User: The target is the HotDog ACOT-type domain of mouse mitochondrial acyl-coenzyme A thioesterase 10: EDTKLKSLDICHPQERNVFNRIFGGFLMRKAYELAWATACSFGGSRPYVVTVDDIMFQKPVEVGSLLFLSSQVCFTQGNYIQVRVHSEVFSLDSREHMTTNVFHFTFMSEKEV

The starting design is an 80-residue minibinder: LRRRFRVPLRGDSPEEGLRDLDHLIDIVDFWSYIASGGADDSYYRRVRRERQRAIDELRRNGVNIDALQRELDAIEAARQ

Structure prediction before any mutation:
Amino acid sequence: EDTKLKSLDICHPQERNVFNRIFGGFLMRKAYELAWATACSFGGSRPYVVTVDDIMFQKPVEVGSLLFLSSQVCFTQGNYIQVRVHSEVFSLDSREHMTTNVFHFTFMSEKEV
Amino acid sequence: LRRRFRVPLRGDSPEEGLRDLDHLIDIVDFWSYIASGGADDSYYRRVRRERQRAIDELRRNGVNIDALQRELDAIEAARQ
């Protein structure tokens, strides 16, 4: 069965890193978390990440921006589950909507029955 | 930069993979800061040393970061 999860996050001030800015690493963490949940739901067990793809060095994300994520399984073979996450960020100050990355996470499921 | 990274297992826990991912996140954030024109001061040098430790740990875990390191070097070179 096709499994898809979506999320909407607000980029809060506490998400700033040590440089007092929010960068693509925050997006990558949120994308990973949603992808893991997607793979977990699909496979019925706790998977572990084997590969992460499509990392980009990006401009800072403004505090208060909205982060839209859509995560779905796009490939499976044996115990491998590949999940694609589309990310879109809407900046309230600049009022620009843009896609920041498409992530691919490959998980290995160690399902016990 | 679009890069493929393999996050190797460290033992039997999914948490080991997450730790490696956290290292990648920190590295991406630091060099994104540098690419965006971040300051070159003593604080930067302290954080850079910490991020180098994260790079070294990824290498120990079998992550091939040679191409990543080349891109990181290019980012720093471009700021000068």
């Amino acid at each position: 069965e096709d499994t898809k999860l979506k999320s909407l996050d607000i980029c809060h001030p506490q998400e700033r890193n040590v440089f007092n800015r929010i960068f693509g690493g925050f997006l990558m963490r949120k994308a990973y978390e949603l992808a893991w949940a997607t793979a977990c739901s699909f496979g019925g067990s706790r998977p572990y990440v084997v590969t992460v793809d499509d990392i980009m060095f990006q401009k800072p994300v403004e505090v208060g921006s909205l982060l839209f994520l859509s995560s779905q399984v796009c490939f499976t073979q044996g115990n491998y589950i590949q999940v694609r996450v589309h990310s879109e960020v809407f900046s309230l100050d600049s009022r620009e909507h843009m896609t920041t990355n498409v992530f691919h996470f490959t998980f290995m499921s160690e399902k016990e029955v | 930069l679009r890069r493929r990274f393999r996050v190797p297992l460290r033992g039997d826990s999914p948490e080991e993979g997450l730790r490696d991912l956290d290292h990648l996140i920190d590295i991406v954030d630091f060099w994104s800061y540098i690419a965006s024109g971040g300051a070159d001061d003593s604080y930067y040098r302290r954080v850079r040393r910490e991020r180098q430790r994260a790079i070294d740990e990824l290498r120990r875990n079998g992550v091939n970061i040679d191409a990543l390191q080349r891109e990181l070097d290019a980012i720093e070179a471009a700021r000068q």

How does it sit on the target?

Reply: The binder's strand pairs with the target strand around V50 to D54. Its first helix lies along the target helix carrying G25, M28, R29 and Y32, while its second and third helices reach target F19 and F57, respectively. All structures and outcomes here are computed predictions, with no binding measured.

User: In the first trial, how does L9W+Y43F bind compared with the start?

Reply: It is predicted to bind about as well, so the start remains the working design. Binder L9 touches target Y48, whereas W9 lies against target V49 and V52 and pairs with the V50 backbone. Binder F43 keeps target F19 but lacks the hydroxyl that bonds to the V18 backbone. The gains and losses may cancel.

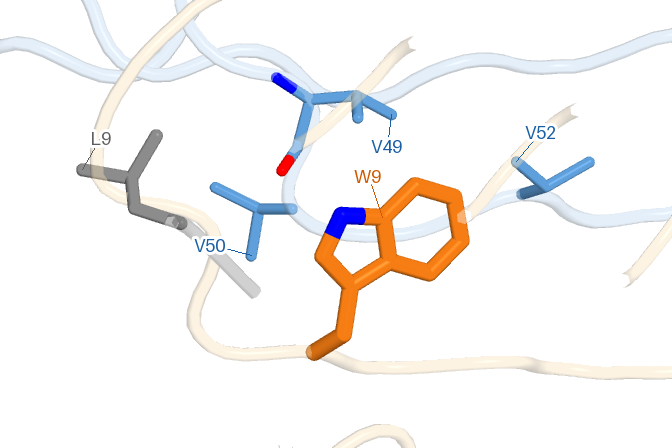
L9W near target V49, V50 and V52, with the old binder laid onto the new pose, the old side chain gray, the new one orange and target residues blue. Here and below, any dashes link polar atoms that lie close in one sampled model; the description keeps to bonds found in a majority of the models.

User: Is L18R+L21V an improvement or a regression in binding?

Reply: A predicted improvement, and it becomes the working design. Both first-helix positions keep touching target Y32, and binder R18 adds a salt bridge to target E33. Binder L24 gains target M28 and V52, though binder D22 loses its bridge to target R29. The new charge pair or a closer fit around the smaller valine could explain the gain.

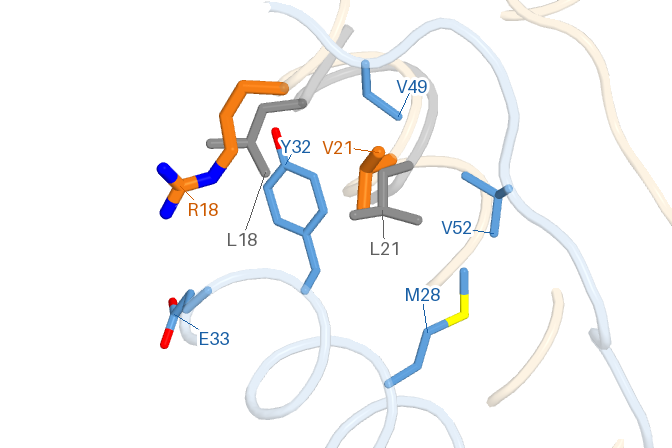
L18R+L21V with target M28, Y32, E33, V49 and V52.

User: Is binding diminished with V21L+S36A?

Reply: Yes, predicted binding is diminished. Binder L21 reaches target V52 as well as Y32, but binder L24 loses target M28. Farther along the helix, binder A36 gives up serine's contact with target P60. Leucine may hold the helices slightly apart, although either mutation could be responsible.

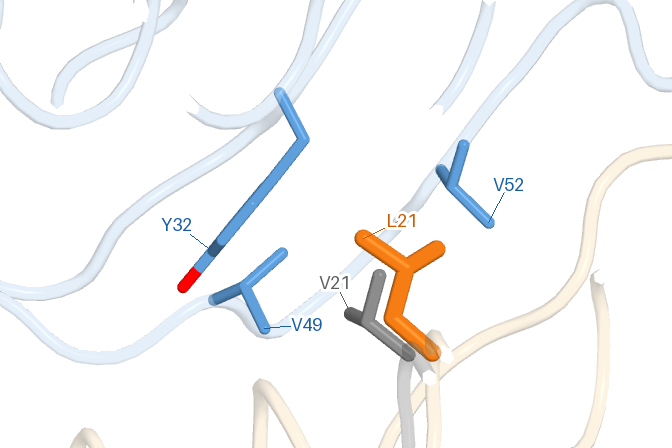
V21L with target Y32, V49 and V52.

User: Does L1Y+V21W retain less affinity than the working design?

Reply: Yes, it is predicted to retain far less. In the working design, the binder's terminal L1 touches target F57 and its V21 touches target Y32; the variant cannot be placed reliably. Tryptophan is plausibly too bulky between the helices, but its effect is not separated from that of L1Y.

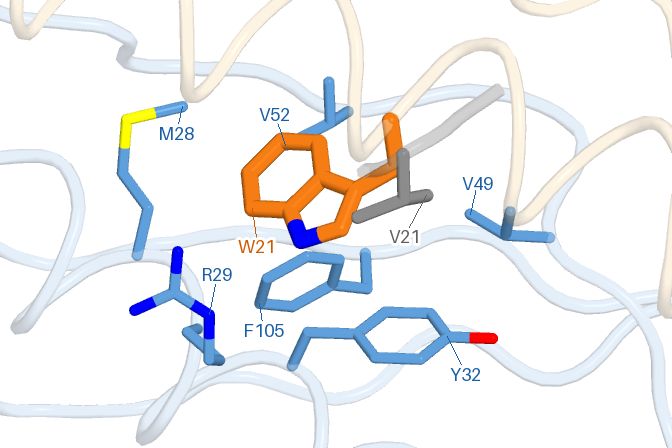
V21W with target M28, R29, Y32, V49, V52 and F105.

User: How does V7T bind by comparison?

Reply: Far more weakly, by prediction, with no dependable pose. The working design's strand has shifted register from the start, so binder V7 now pairs with the backbone of target V52 and rests against I55. Threonine is similar in size, which suggests that its hydroxyl is poorly tolerated in this hydrophobic spot.

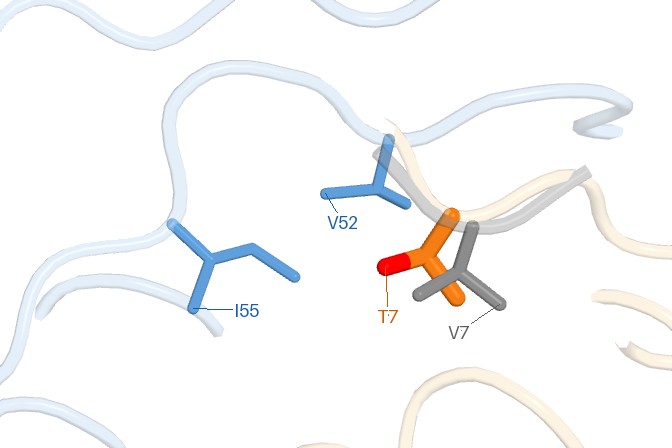
V7T with target V52 and I55.

User: Does R3F improve binding or set it back?

Reply: It sets predicted binding back. In the binder's opening loop, R3 only grazes target I55 and M56, while F3 settles against target F57. Meanwhile binder R4, R6 and L24 lose contacts with target D54, T51 and V52, respectively. Accommodating the ring may disturb the neighboring strand.

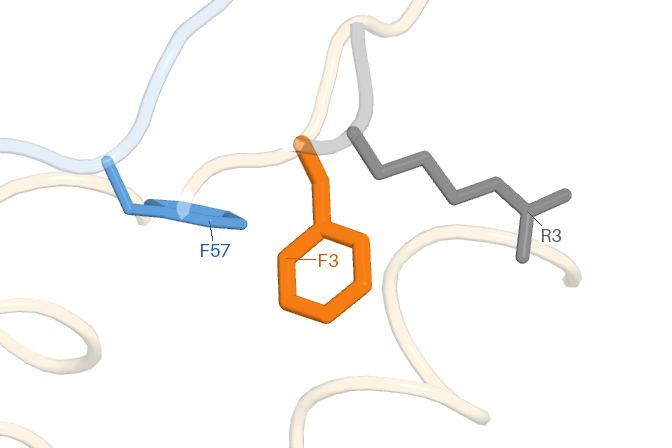
R3F with target F57.

User: Does R4V+D29F diminish binding?

Reply: Yes, the computed drop is large, and the variant has no reliable placement. The mutations remove the salt bridge from binder loop residue R4 to target D54 and the hydrogen bond from binder helix residue D29 to the target G25 backbone. Hydrophobic side chains can replace neither, so either loss could matter.

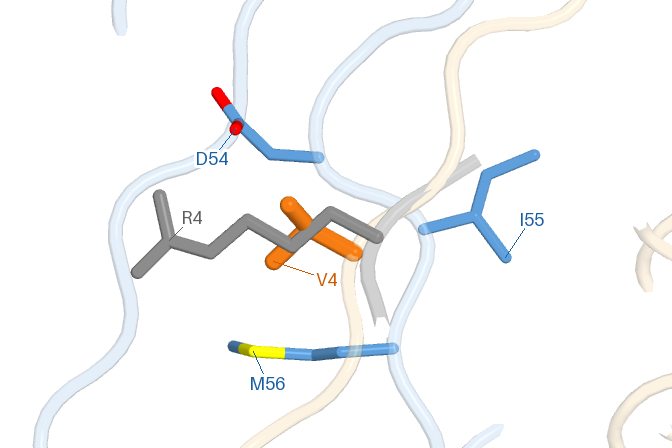
R4V with target D54, I55 and M56.

User: Does F5L+S32L hold less affinity than the working design?

Reply: Yes, far less is predicted, and its pose is too uncertain to interpret. Binder F5 pairs with the backbone of target D54 and I55 and leans on I55. Binder S32 fits against target F23 and F57 and bonds to the G24 backbone. Leucine might underfill the first site or crowd the second.

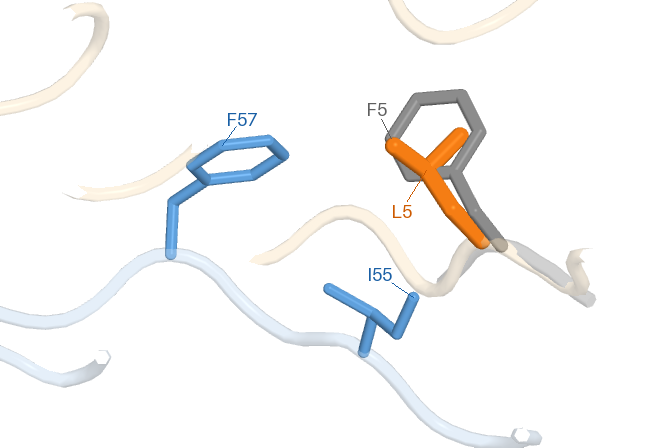
F5L with target I55 and F57.

User: How does S36D bind relative to the working design?

Reply: It is predicted to bind more tightly and is carried forward. Like serine, binder D36 touches target P60, but it also forms a salt bridge with R21 in a target loop. With no other mutation present, that charge pairing is the likely reason.

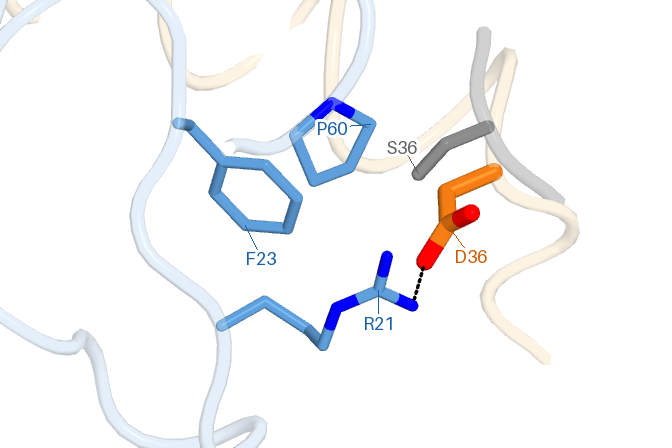
S36D with target R21, F23 and P60.

User: For binding, is Y33F an improvement or a regression?

Reply: A predicted regression. On the binder's first helix, Y33 lies against target F19 and F23, whereas F33 merely brushes F23. Binder F5 also loses its packing against target I55, though binder D29 gains target N17 and F19. The ring seems less well seated, but the contacts do not show why removing its hydroxyl does this.

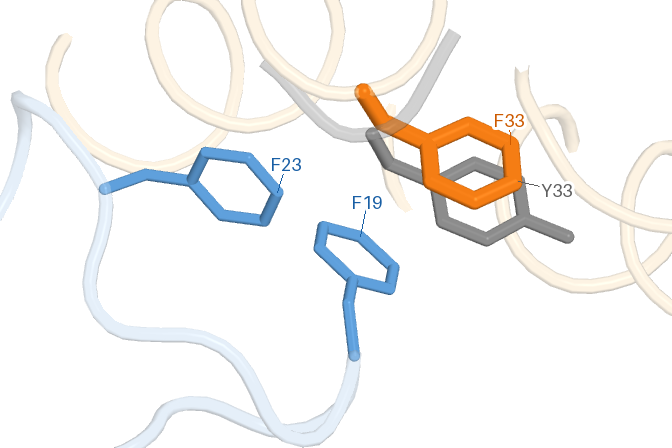
Y33F with target F19 and F23.

User: Is binding diminished in P8E+Y33F?

Reply: No, predicted binding is enhanced, and both mutations join the working design. On the binder strand, P8 hardly reaches target V50 and T51, while E8 contacts and hydrogen-bonds to T51. Binder F33 here keeps both target F19 and F23, and binder D12 gains target Y48. Since Y33F alone fares worse, P8E appears to make the difference, perhaps also because proline suits strands poorly.

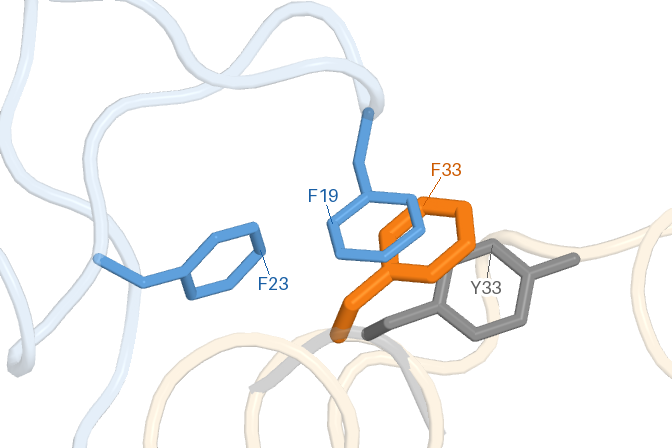
Y33F, in the P8E+Y33F variant, with target F19 and F23.

User: Does V28I+D36G retain less affinity?

Reply: No, its predicted affinity is about the same, and the working design stands. Binder V28 touches target G24, and the larger I28 adds G25, M28, I55 and F57. Binder G36, however, loses the salt bridge to target R21 and the contact with F23. Better packing may offset those losses, or both mutations may matter little.

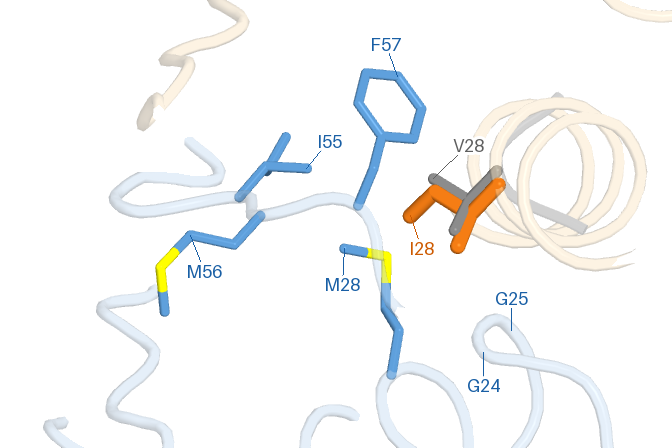
V28I with target G24, G25, M28, I55, M56 and F57.

User: How does D29W compare in binding?

Reply: It is expected to bind far more weakly, and no trustworthy pose emerges. Binder D29 sits against target G25 and bonds to its backbone near the start of a helix, where exposed amides suit a small acidic group. Tryptophan probably loses that bond and crowds the site, consistent with the earlier variant containing D29F.

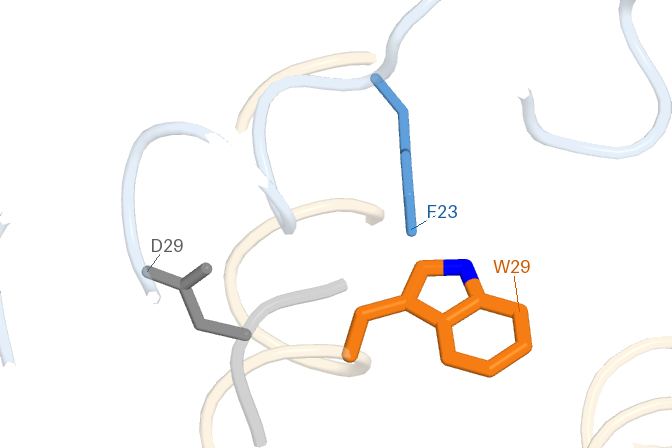
D29W near target F23, with the old binder laid onto the new pose.

User: Is F30E a step forward or back for binding?

Reply: A step back, as modelled. On the binder's first helix, F30 rests against target F19, while E30 finds no lasting partner. Binder A39 picks up contact with F19, apparently without compensating. A charged side chain seems a poor match for this aromatic patch.

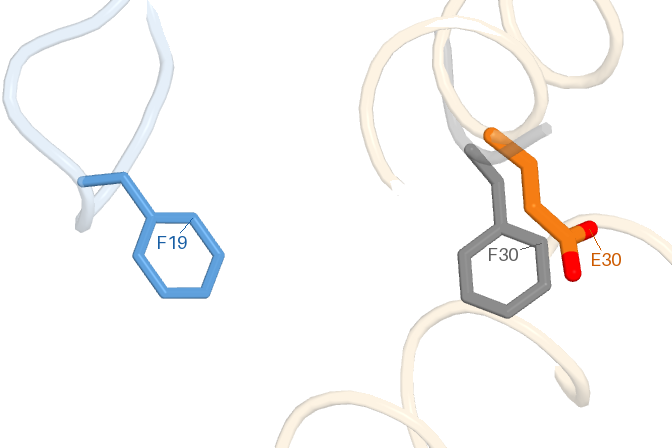
F30E with target F19.

User: Does D12K+D36S diminish binding?

Reply: No, predicted binding is about level, so the working design stays. Binder loop position 12 touches target Y48 with either charge. Binder S36 trades the salt bridge to target R21 for hydrogen bonds to the same residue, keeping P60 but losing F23. Those bonds may substitute for the charge pair here, although D12K could also contribute.

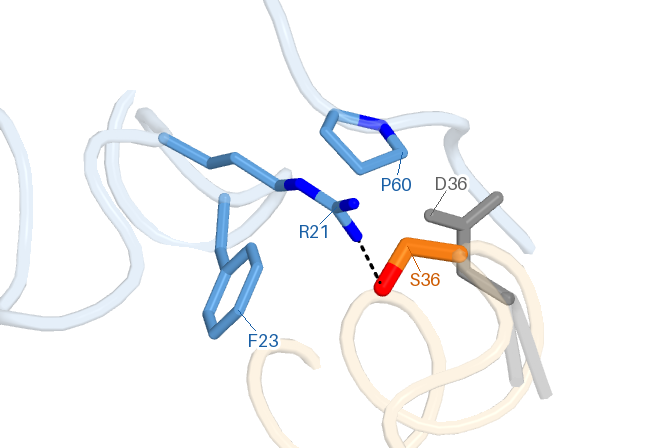
D36S with target R21, F23 and P60.

User: Does R3P+W31R keep less affinity than the working design?

Reply: Probably, though the prediction leaves some doubt. Binder position 3 skims target I55 and M56 either way. Binder R31 keeps tryptophan's contact with target F57 and adds a bond to its backbone. Elsewhere, binder R2 approaches the like-charged target K59, and binder D36 loses its bridge to target R21, which may outweigh the new bond.

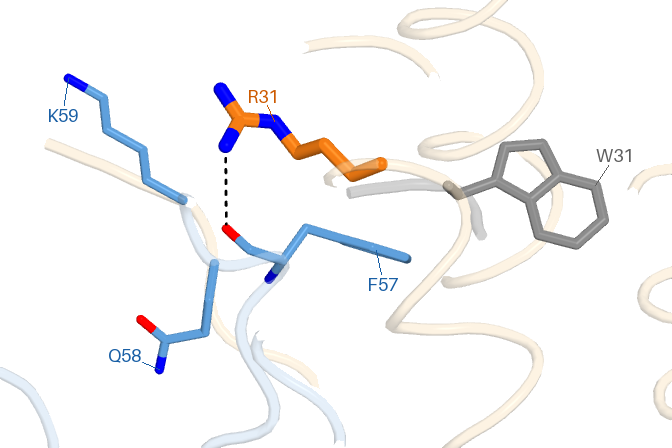
W31R with target F57, Q58 and K59.

User: Is R18W+D22E an improvement or a regression?

Reply: A regression in predicted binding. Binder W18 lies against target Y32, E33 and W36 and avoids arginine's like-charge approach to target R29, but it forfeits the salt bridge with E33. Binder E22 bridges to target R29, where D22 has no stable contact. Binder F33 also loses target F19. The E33 pairing may be the more useful one, but this trial does not isolate it.

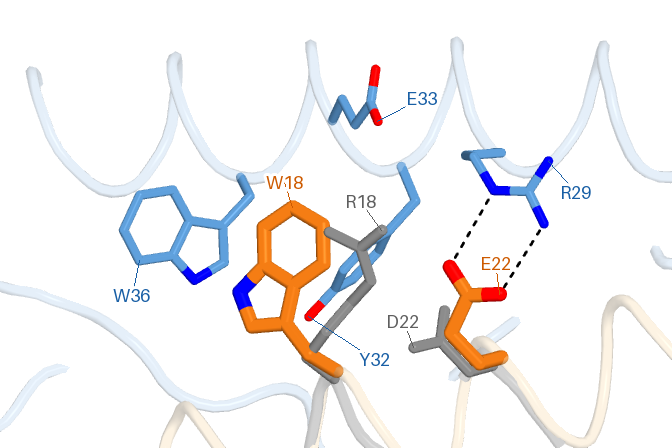
R18W+D22E with target R29, Y32, E33 and W36.

User: Is binding diminished with R6K+F30I?

Reply: No, it is predicted to be on par, and the working design is unchanged. On the binder strand, K6 touches target T51 and D53 just as arginine does. Binder I30 keeps the contact with target F19. Set beside F30E, this suggests that position 30 needs a hydrophobic side chain, though not necessarily a ring.

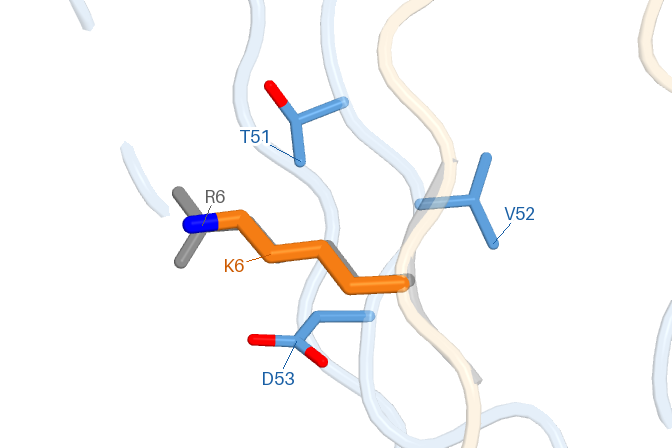
R6K with target T51, V52 and D53.

User: Which design is best overall?

Reply: The one carrying P8E+L18R+L21V+Y33F+S36D, which has a confidently modelled interface and is predicted to bind far better than the start: LRRRFRVELRGDSPEEGRRDVDHLIDIVDFWSFIADGGADDSYYRRVRRERQRAIDELRRNGVNIDALQRELDAIEAARQ

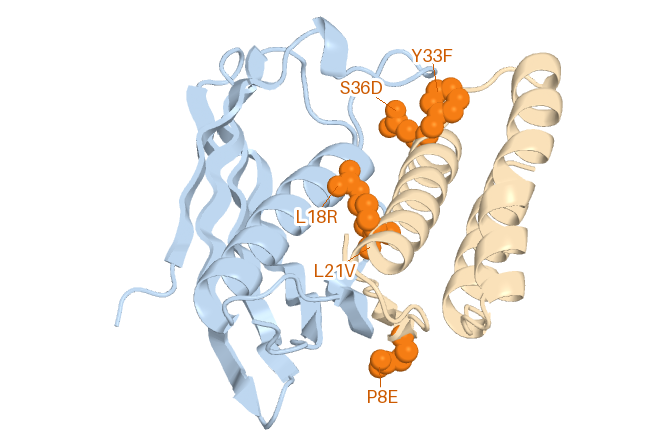
The whole final complex, with the target pale blue, the binder pale orange and side chains that differ from the start as orange spheres.

User: What does this target want from a binder?

Reply: The predictions favor a binder strand paired with target V50 to I55, with hydrophobic F5 and V7 against target I55 and a hydrogen-bonding glutamate at position 8 facing target T51.

Along the binder's first helix, they favor arginine at 18 near target E33 together with a compact valine at 21 against target Y32, and aspartate at 29 for the target G25 backbone. Hydrophobic binder residues at 30, 31 and 33 cover target F19, F57 and F23, with a small serine at 32. Binder position 36 does well with a polar partner for target R21, notably aspartate.

The clearest things to avoid in the binder are a polar group at 7, a bulky aromatic at 29 and a negative charge at 30. Phenylalanine is also disfavored at 3, and at 33 without P8E. Larger side chains at 21 and 32 look risky, though that evidence comes only from paired mutations. Added contacts do not guarantee better predicted binding, especially when existing ones are lost in exchange.